# Designing a minibinder against a SnoaL-like protein

The target is a bacterial SnoaL-like domain-containing protein, possibly one domain of a longer chain.

Target sequence: MEAVNKQLLRHVYGEISKGNVQPLLDSLADDVEWTIIGSTALSGTSRGKQEVIDKLLKPIRARLADGPIVFQPERFIAEGEYVVMQAKGRATALSGKPYNNTYCIVCRIVDGKVKEMIDYVDTELITTALGA

Starting binder, 89 residues: SEEEKRQIKGVNRYLLHKASAMTDENMSEKEKEKRFNSIKSFVKDLHKEGIDLTSVYDDDPEEKEFMKEFLKLLLSGQKDKLIELMKKR

Computed backbone of the complex, before any changes:
């Protein structure tokens, strides 16, 4: 019965898709760790809310042309504190090239706060579309 | 179940934390309105999923009544009254 945490993550990404990041920011624990896999310029682990903002969220936004990434969730899987979201993203890079990544996001939610987040994504697309 | 109750309590903490931020005098009216509407939308979605946010307070009548009033004000669009409620906490 992990349906409640799934709904929190669904809400957060639904709001991101509308251009509203505040629900995401409000959901982050002060000591959150957020990892993008791979070895691209955007890859690595940001620790703490301010570092997530400065080293992950802002750099990604700066590489997009026409608004937020619009997430289309396809499946949620939950066990204990963990929620996994599979989703497709739609966005346009500054070059005009499509940035339509595929996401498997592993999230740990404790007491209504996101403590850990790992983005398993197409890292080649990060490089080719976003120049990272 | 105890897992279900724990997750409902967590989401309630998230909701109340977001709402309490609206008591900040330095937050613009535009930001308060955006936050209120976002919380309202989330609660509506939880209700569509059949989630009873007050179910975890059967042993705490005061908190149950507080949460009922919170949801009532939220879902009826009474932002200013919701802010006043949060100030009493």
């Amino acid at each position: 019965m992990e349906a409640v945490n799934k709904q929190l993550l669904r809400h957060v990404y639904g709001e991101i898709s509308k251009g509203n990041v505040q629900p995401l920011l409000d959901s982050l624990a002060d000591d959150v760790e957020w990892t993008i896999i791979g070895s691209t310029a955007l890859s690595g682990t940001s620790r703490g809310k301010q570092e997530v903002i400065d080293k992950l969220l802002k750099p990604i936004r700066a590489r997009l042309a026409d608004g937020p990434i619009v997430f289309q969730p396809e499946r949620f899987i939950a066990e204990g504190e963990y929620v996994v979201m599979q989703a497709k993203g739609r966005a346009t890079a500054l070059s005009g090239k499509p940035y339509n990544n595929t996401y498997c996001i592993v999230c740990r939610i404790v007491d209504g706060k996101v403590k850990e987040m790992i983005d398993y994504v197409d890292t080649e697309l990060i490089t080719t579309a976003l120049g990272a | 179940s105890e897992e279900e109750k724990r997750q409902i309590k967590g989401v309630n903490r998230y909701l109340l934390h977001k709402a309490s931020a609206m008591t900040d005098e330095n937050m613009s009216e535009k930001e308060k309105e955006k936050r209120f509407n976002s919380i309202k939308s989330f609660v509506k979605d939880l209700h569509k999923e059949g989630i009873d946010l007050t179910s975890v307070y059967d042993d705490d009548p005061e908190e149950k009544e507080f949460m009922k009033e919170f949801l009532k004000l939220l879902l009826s669009g009474q932002k200013d009254k919701l802010i006043e409620l949060m100030k009493k906490r």

The site is largely helical, with target Val4 and Leu8 offering nonpolar surface beside His11 and Asp26. Target loops add Gly80 and Asp111. The binder engages it mainly through helices 1 and 2.

All structures and binding effects here are computed predictions, not measurements. Each variant is built on the running best, initially the starting binder, and compared with it.

## 1. Gln7His

Binder Gln7, in helix 1, rests against target Glu2, Val4 and Asn5 and hydrogen-bonds to the backbones of Asn5 and Gly80. The model says Gln7His greatly weakens the interface. No reliable pose emerges. Perhaps a rigid ring cannot reach the backbone as a flexible amide does.

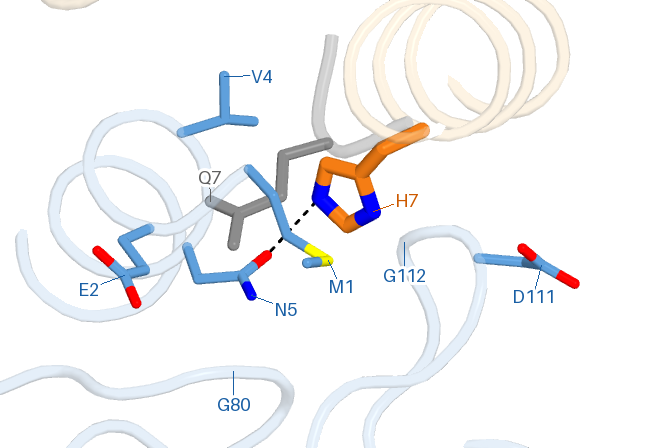
Gln7His near target Val4, Asn5 and Gly80, with the old side chain gray, the new one orange and target residues blue. Only one of the repeated predictions is pictured each time, with dashes for its possible hydrogen bonds; only those that persist from model to model count as bonds in the text.

## 2. Gln7Tyr

The same backbone-bonding glutamine now becomes tyrosine. If you make Gln7Tyr, predicted binding drops sharply. Again the complex has no dependable arrangement. With both rings disfavored, this spot likely needs a slender polar side chain.

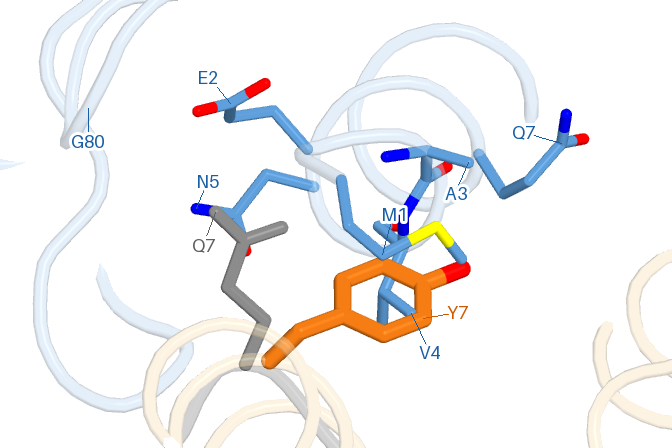
Gln7Tyr laid onto the earlier pose, near target Val4, Asn5 and Gly80.

## 3. Gly10Asn

Binder Gly10, in helix 1, just grazes target Asp111 and Gly112. In silico, Gly10Asn should lower affinity substantially. The binder cannot be placed with confidence. Glycine may let the helix approach this target loop too closely for asparagine to fit.

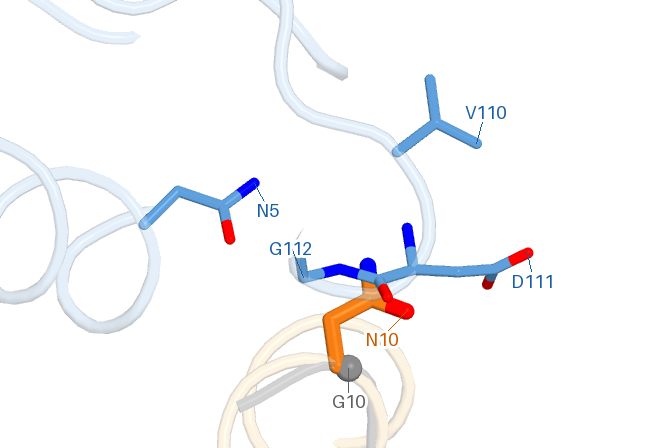
Gly10Asn laid onto the earlier pose, near target Asp111 and Gly112.

## 4. Lys34Tyr

Binder Lys34, in helix 2, lies against target Asn20. Per the model, Lys34Tyr probably lowers affinity a great deal. The pose becomes uncertain, so no new contacts can be read. Losing flexibility or positive charge could be responsible.

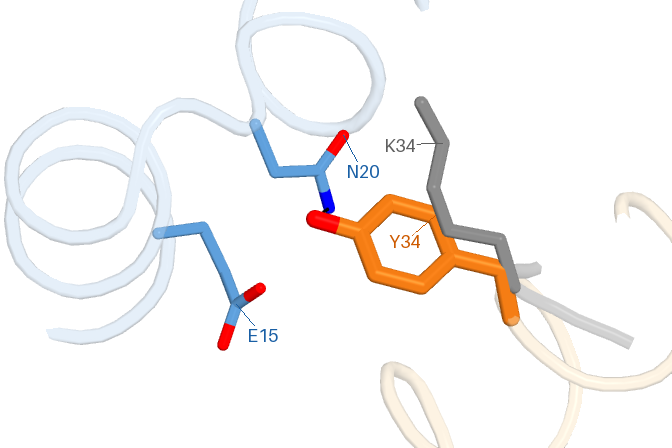
Lys34Tyr near target Glu15 and Asn20.

## 5. Ile8Leu + Phe42Leu

Binder Ile8, in helix 1, brushes target Val4, while Phe42, in helix 2, covers target Gln7, Leu8 and His11. For this binder, the pair is predicted to hinder binding severely. The new leucine at 8 packs against Val4, but the one at 42 no longer reaches target Gln7. Reduced coverage is a plausible cause, though neither substitution is isolated.

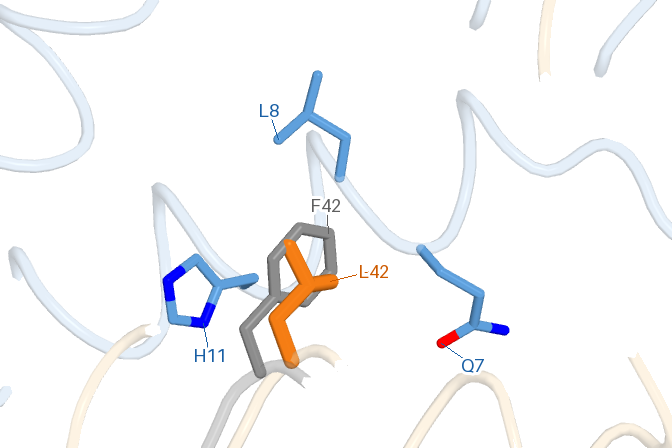
Phe42Leu near target Gln7, Leu8 and His11.

## 6. Arg35Ala + Phe42Tyr

Binder Arg35, in helix 2, touches target Gln22 and forms a salt bridge with Asp26; Phe42 covers target Gln7, Leu8 and His11. The model says this pair weakens the interface.

Tyr42 keeps those neighbors, but Ala35 makes no lasting contact and the pose shifts. Binder Arg6 gains a salt bridge to target Asp111, while binder Gln7 trades its backbone bonds to target Asn5 and Gly80 for other contacts. Either the missing arginine or the added hydroxyl could be the cause.

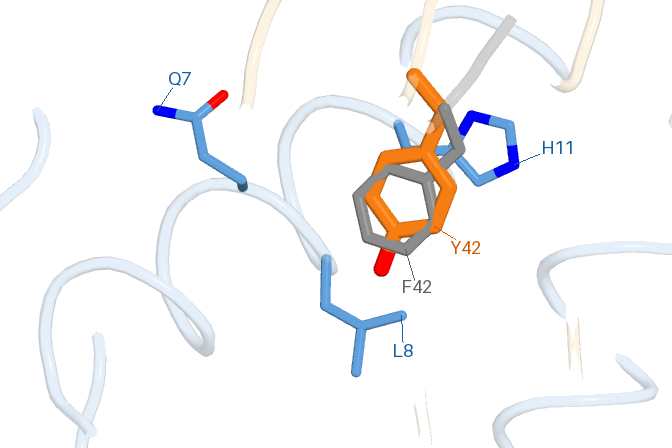
Phe42Tyr near target Gln7, Leu8 and His11.

## 7. His17Phe

Binder His17, in helix 1, makes only glancing contact with target Lys113. If you make His17Phe, predicted binding goes up, and this becomes the running best. Phe17 lies against target Asp26, and binder Ile8 settles onto target Val4. The helix may seat better overall, since phenylalanine offers nothing to aspartate's charge.

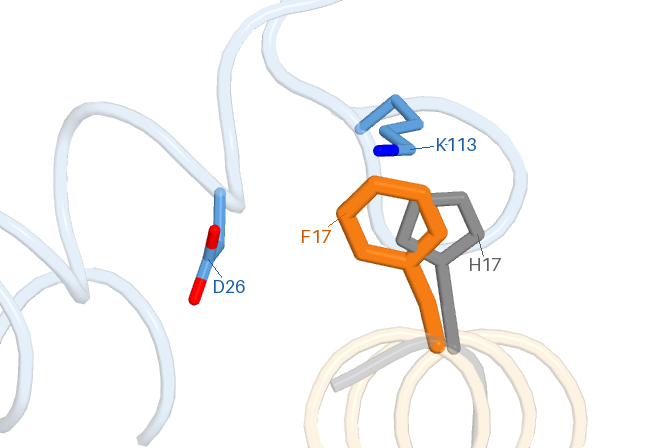
His17Phe near target Asp26 and Lys113.

## 8. Ala21Gly

Binder Ala21, in helix 1, has no persistent target contact. In silico, Ala21Gly should lower affinity markedly. Glycine makes none either, yet binder Ile8 loses its packing on target Val4, and binder Tyr14 its hydrogen bond to the target Pro23 backbone. Glycine favors helices less than alanine does, so it may loosen the helix carrying both.

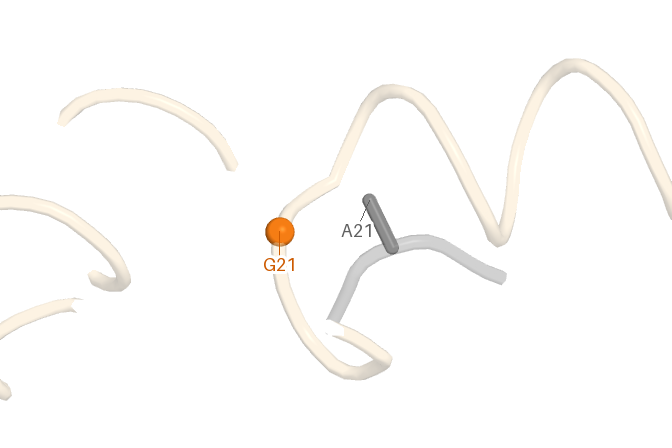
Ala21Gly, with the old binder laid onto the new pose and no target residue close enough to draw.

## 9. Arg13Tyr

Binder Arg13, in helix 1, forms a salt bridge with target Asp111. Per the model, Arg13Tyr probably lowers affinity sharply. Tyrosine only skims Asp111, and binder Ile8 loses its packing on target Val4. A neutral ring seems a poor substitute for a flexible cation beside this acidic residue.

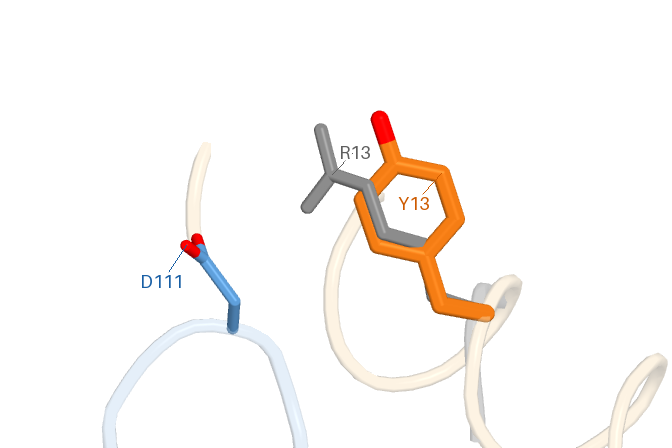
Arg13Tyr near target Asp111.

## 10. Ser1Gln

Binder Ser1, at the chain's tip, brushes target Met1. For this binder, Ser1Gln is predicted to be roughly neutral, and it is not kept. Glutamine finds no stable partner, although binder Glu3 now meets target Gly80. The terminus probably contributes little.

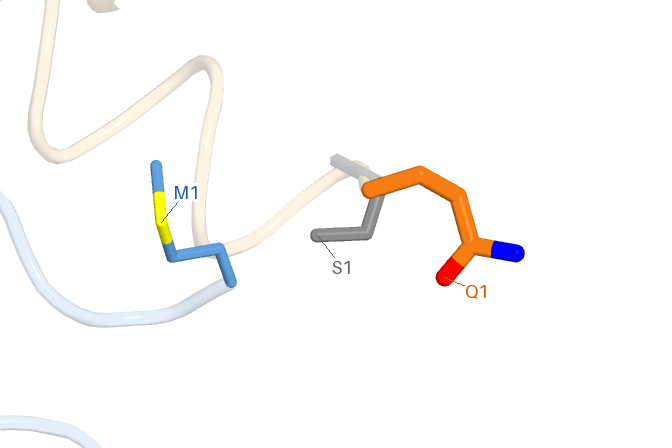
Ser1Gln near target Met1.

## 11. Phe17Asp

Binder Phe17 rests on target Asp26. The model says Phe17Asp leaves the interface about as strong, so the running best keeps phenylalanine.

Asp17 grazes target Lys113. Binder Arg13 loses its salt bridge to target Asp111, while binder Ser38 gains a hydrogen bond to target His11 and binder Glu3 meets target Gly80. These changes may offset each other; a ring at 17 appears dispensable.

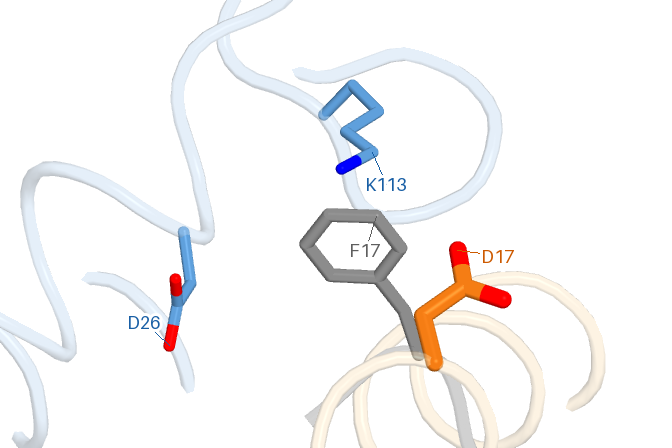
Phe17Asp near target Asp26 and Lys113.

## 12. Glu3Leu + Thr54Ile

Binder Glu3, in helix 1, lightly touches target Met1, Gly80 and Glu81; Thr54, in a loop, has no regular target contact. If you make both substitutions, predicted binding goes up, and both enter the running best.

Leu3 packs against target Gly80, while Ile54 stays off the interface. Binder Gln7 gives up its contacts with target Val4 and its bond to the Asn5 backbone. Removing a negative charge near target Glu81 may help, but so might an internal effect of Ile54.

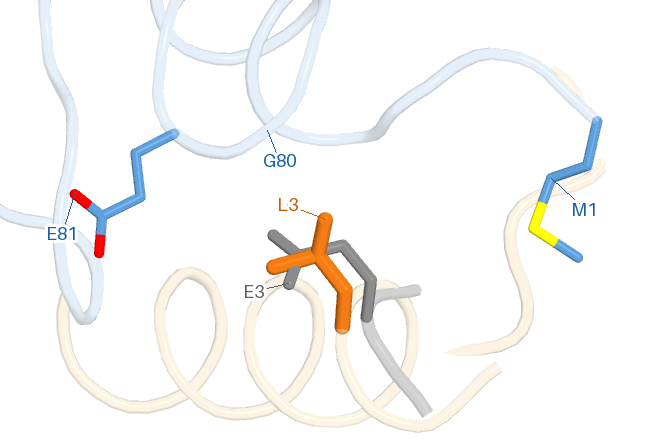
Glu3Leu near target Met1, Gly80 and Glu81.

## 13. Leu3Val + Phe17Ala

Binder Leu3 sits against target Gly80, and Phe17 against target Asp26. In silico, this pair should lower affinity. Val3 touches target Glu2 instead, and Ala17 has no steady partner, although binder Arg35 picks up target Gln22. Lost packing may explain the decline, but we cannot apportion it, and aspartate at 17 was tolerated.

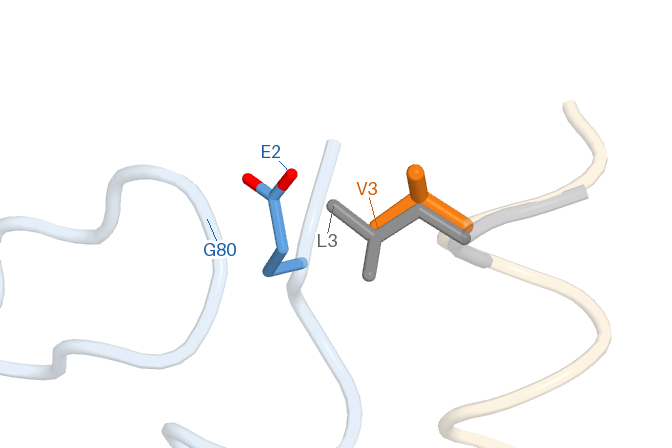
Leu3Val near target Glu2 and Gly80.

## 14. Tyr14Phe

Binder Tyr14, in helix 1, packs against target Leu8, Asp26 and Ser27 and hydrogen-bonds to the Pro23 backbone. Per the model, Tyr14Phe probably lowers affinity greatly. Phenylalanine retains the packing and adds target His11, but cannot make that bond. The hydroxyl evidently matters, perhaps for its fit among polar neighbors as much as for any one bond.

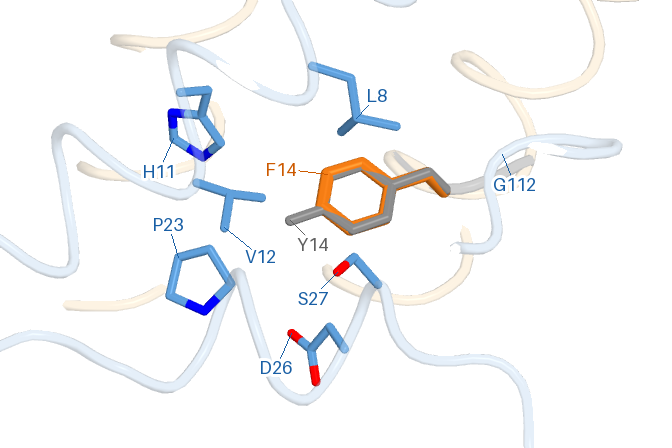
Tyr14Phe near target Leu8, His11, Pro23, Asp26 and Ser27.

## 15. Glu4Asp + Leu46Phe

Binder Glu4, in helix 1, grazes target Met1, and Leu46, in helix 2, leans on target Gln7. For this binder, the pair is predicted to hinder binding badly. No trustworthy pose results. Phenylalanine might crowd the interface, or aspartate might unsettle its helix; this variant cannot distinguish them.

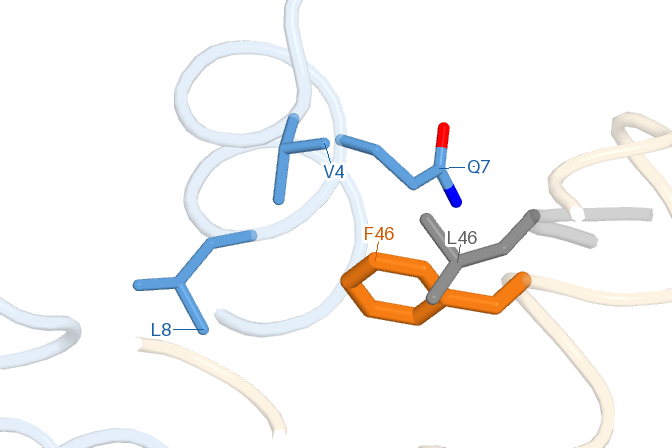
Leu46Phe near target Val4, Gln7 and Leu8.

## 16. Arg13Phe

In the current running best, binder Arg13 only skims target Asp111. The model says Arg13Phe greatly weakens the interface. Phenylalanine's contact is just as faint, so the contacts do not explain the loss. Together with the tyrosine result, it suggests that positive charge or flexibility matters here even without a steady salt bridge.

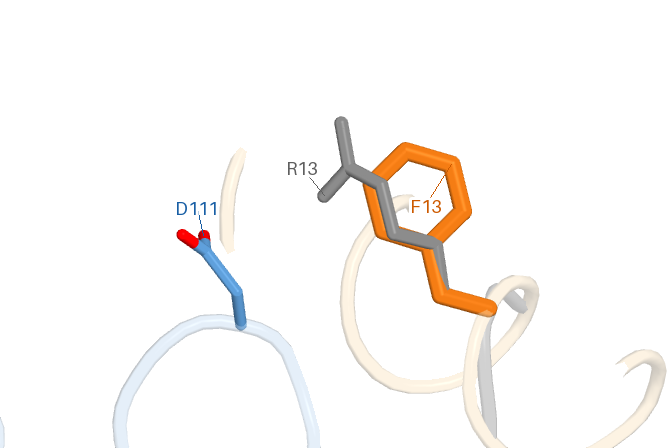
Arg13Phe near target Asp111.

## 17. Glu31Asp

Binder Glu31, in helix 2, has a marginal contact with target Gln22. If you make Glu31Asp, predicted binding stays about the same, and the substitution is not kept. The shorter side chain preserves the charge and drops a contact that was probably worth little.

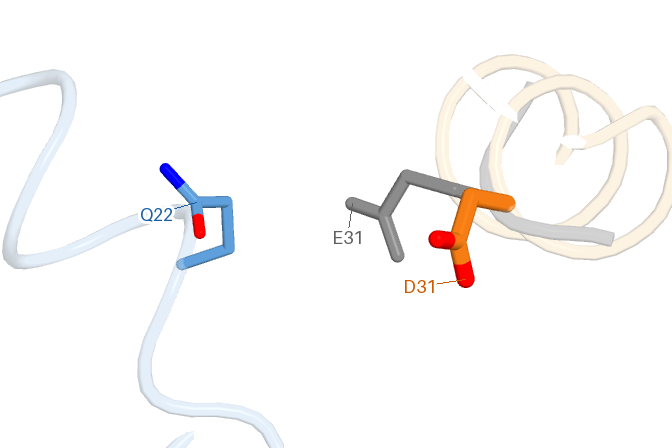
Glu31Asp near target Gln22.

## 18. Lys18Ser

Binder Lys18, in helix 1, lies against target Asp26 and forms a salt bridge with it. In silico, Lys18Ser should raise affinity, and it joins the running best.

Ser18 hydrogen-bonds to Asp26. Binder Arg35 gains packing on target Gln22, and binder Ser38 bonds to target His11 and Glu15. Binder Glu49 no longer sits close to the like-charged target Glu2, while binder Tyr14 loses its bond to the target Pro23 backbone. The smaller side chain may let helix 2 settle more favorably.

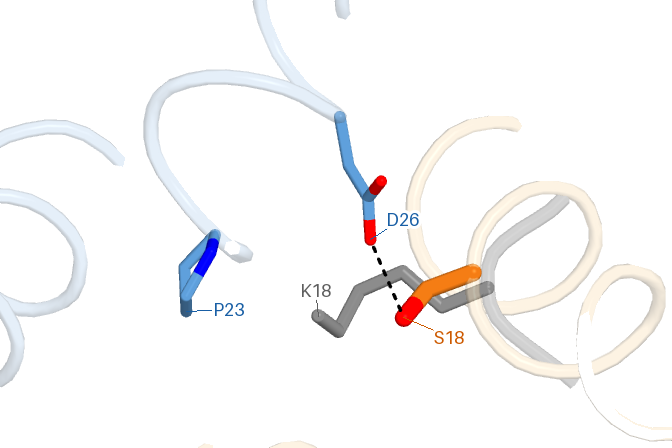
Lys18Ser near target Pro23 and Asp26.

## What this target wants from a binder

The overall best is variant 18, carrying Glu3Leu + His17Phe + Lys18Ser + Thr54Ile. It is predicted to bind far better than the starting design, with a confidently modelled interface.

Final sequence: SELEKRQIKGVNRYLLFSASAMTDENMSEKEKEKRFNSIKSFVKDLHKEGIDLISVYDDDPEEKEFMKEFLKLLLSGQKDKLIELMKKR

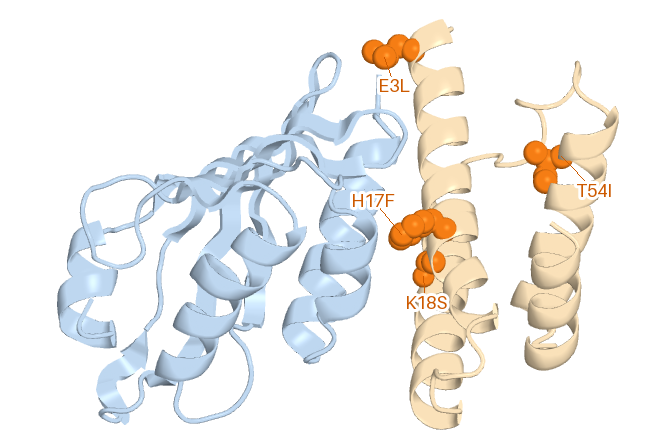
The final complex, with the target pale blue, the binder pale orange and side chains that differ from the start as orange spheres.

On binder helix 1, the predictions favor a slender amide at 7 reaching the target Gly80 backbone, glycine at 10, and arginine at 13 beside target Asp111, which binder Arg6 also pairs with. They favor tyrosine at 14, spanning target Leu8, His11, Pro23, Asp26 and Ser27, even though its backbone bond is absent from the final design. Beside target Asp26, a small hydrogen-bonding serine at 18 is preferred to lysine. Phenylalanine at 17 beats histidine, though aspartate does about as well.

On helix 2, they favor lysine at 34 against target Asn20, and binder Ser38 supplies hydrogen bonds to target His11 and Glu15. Support for binder Arg35, Phe42 and Leu46, as for Leu3 and Ile54 elsewhere, comes only from paired substitutions. Binder Ile8, Val11 and Ile51 give target Val4 nonpolar cover.

The predictions argue against rings at binder positions 7, 13 and 34, asparagine at 10, removing the hydroxyl at 14, and glycine at 21, where even a residue off the interface seems to matter.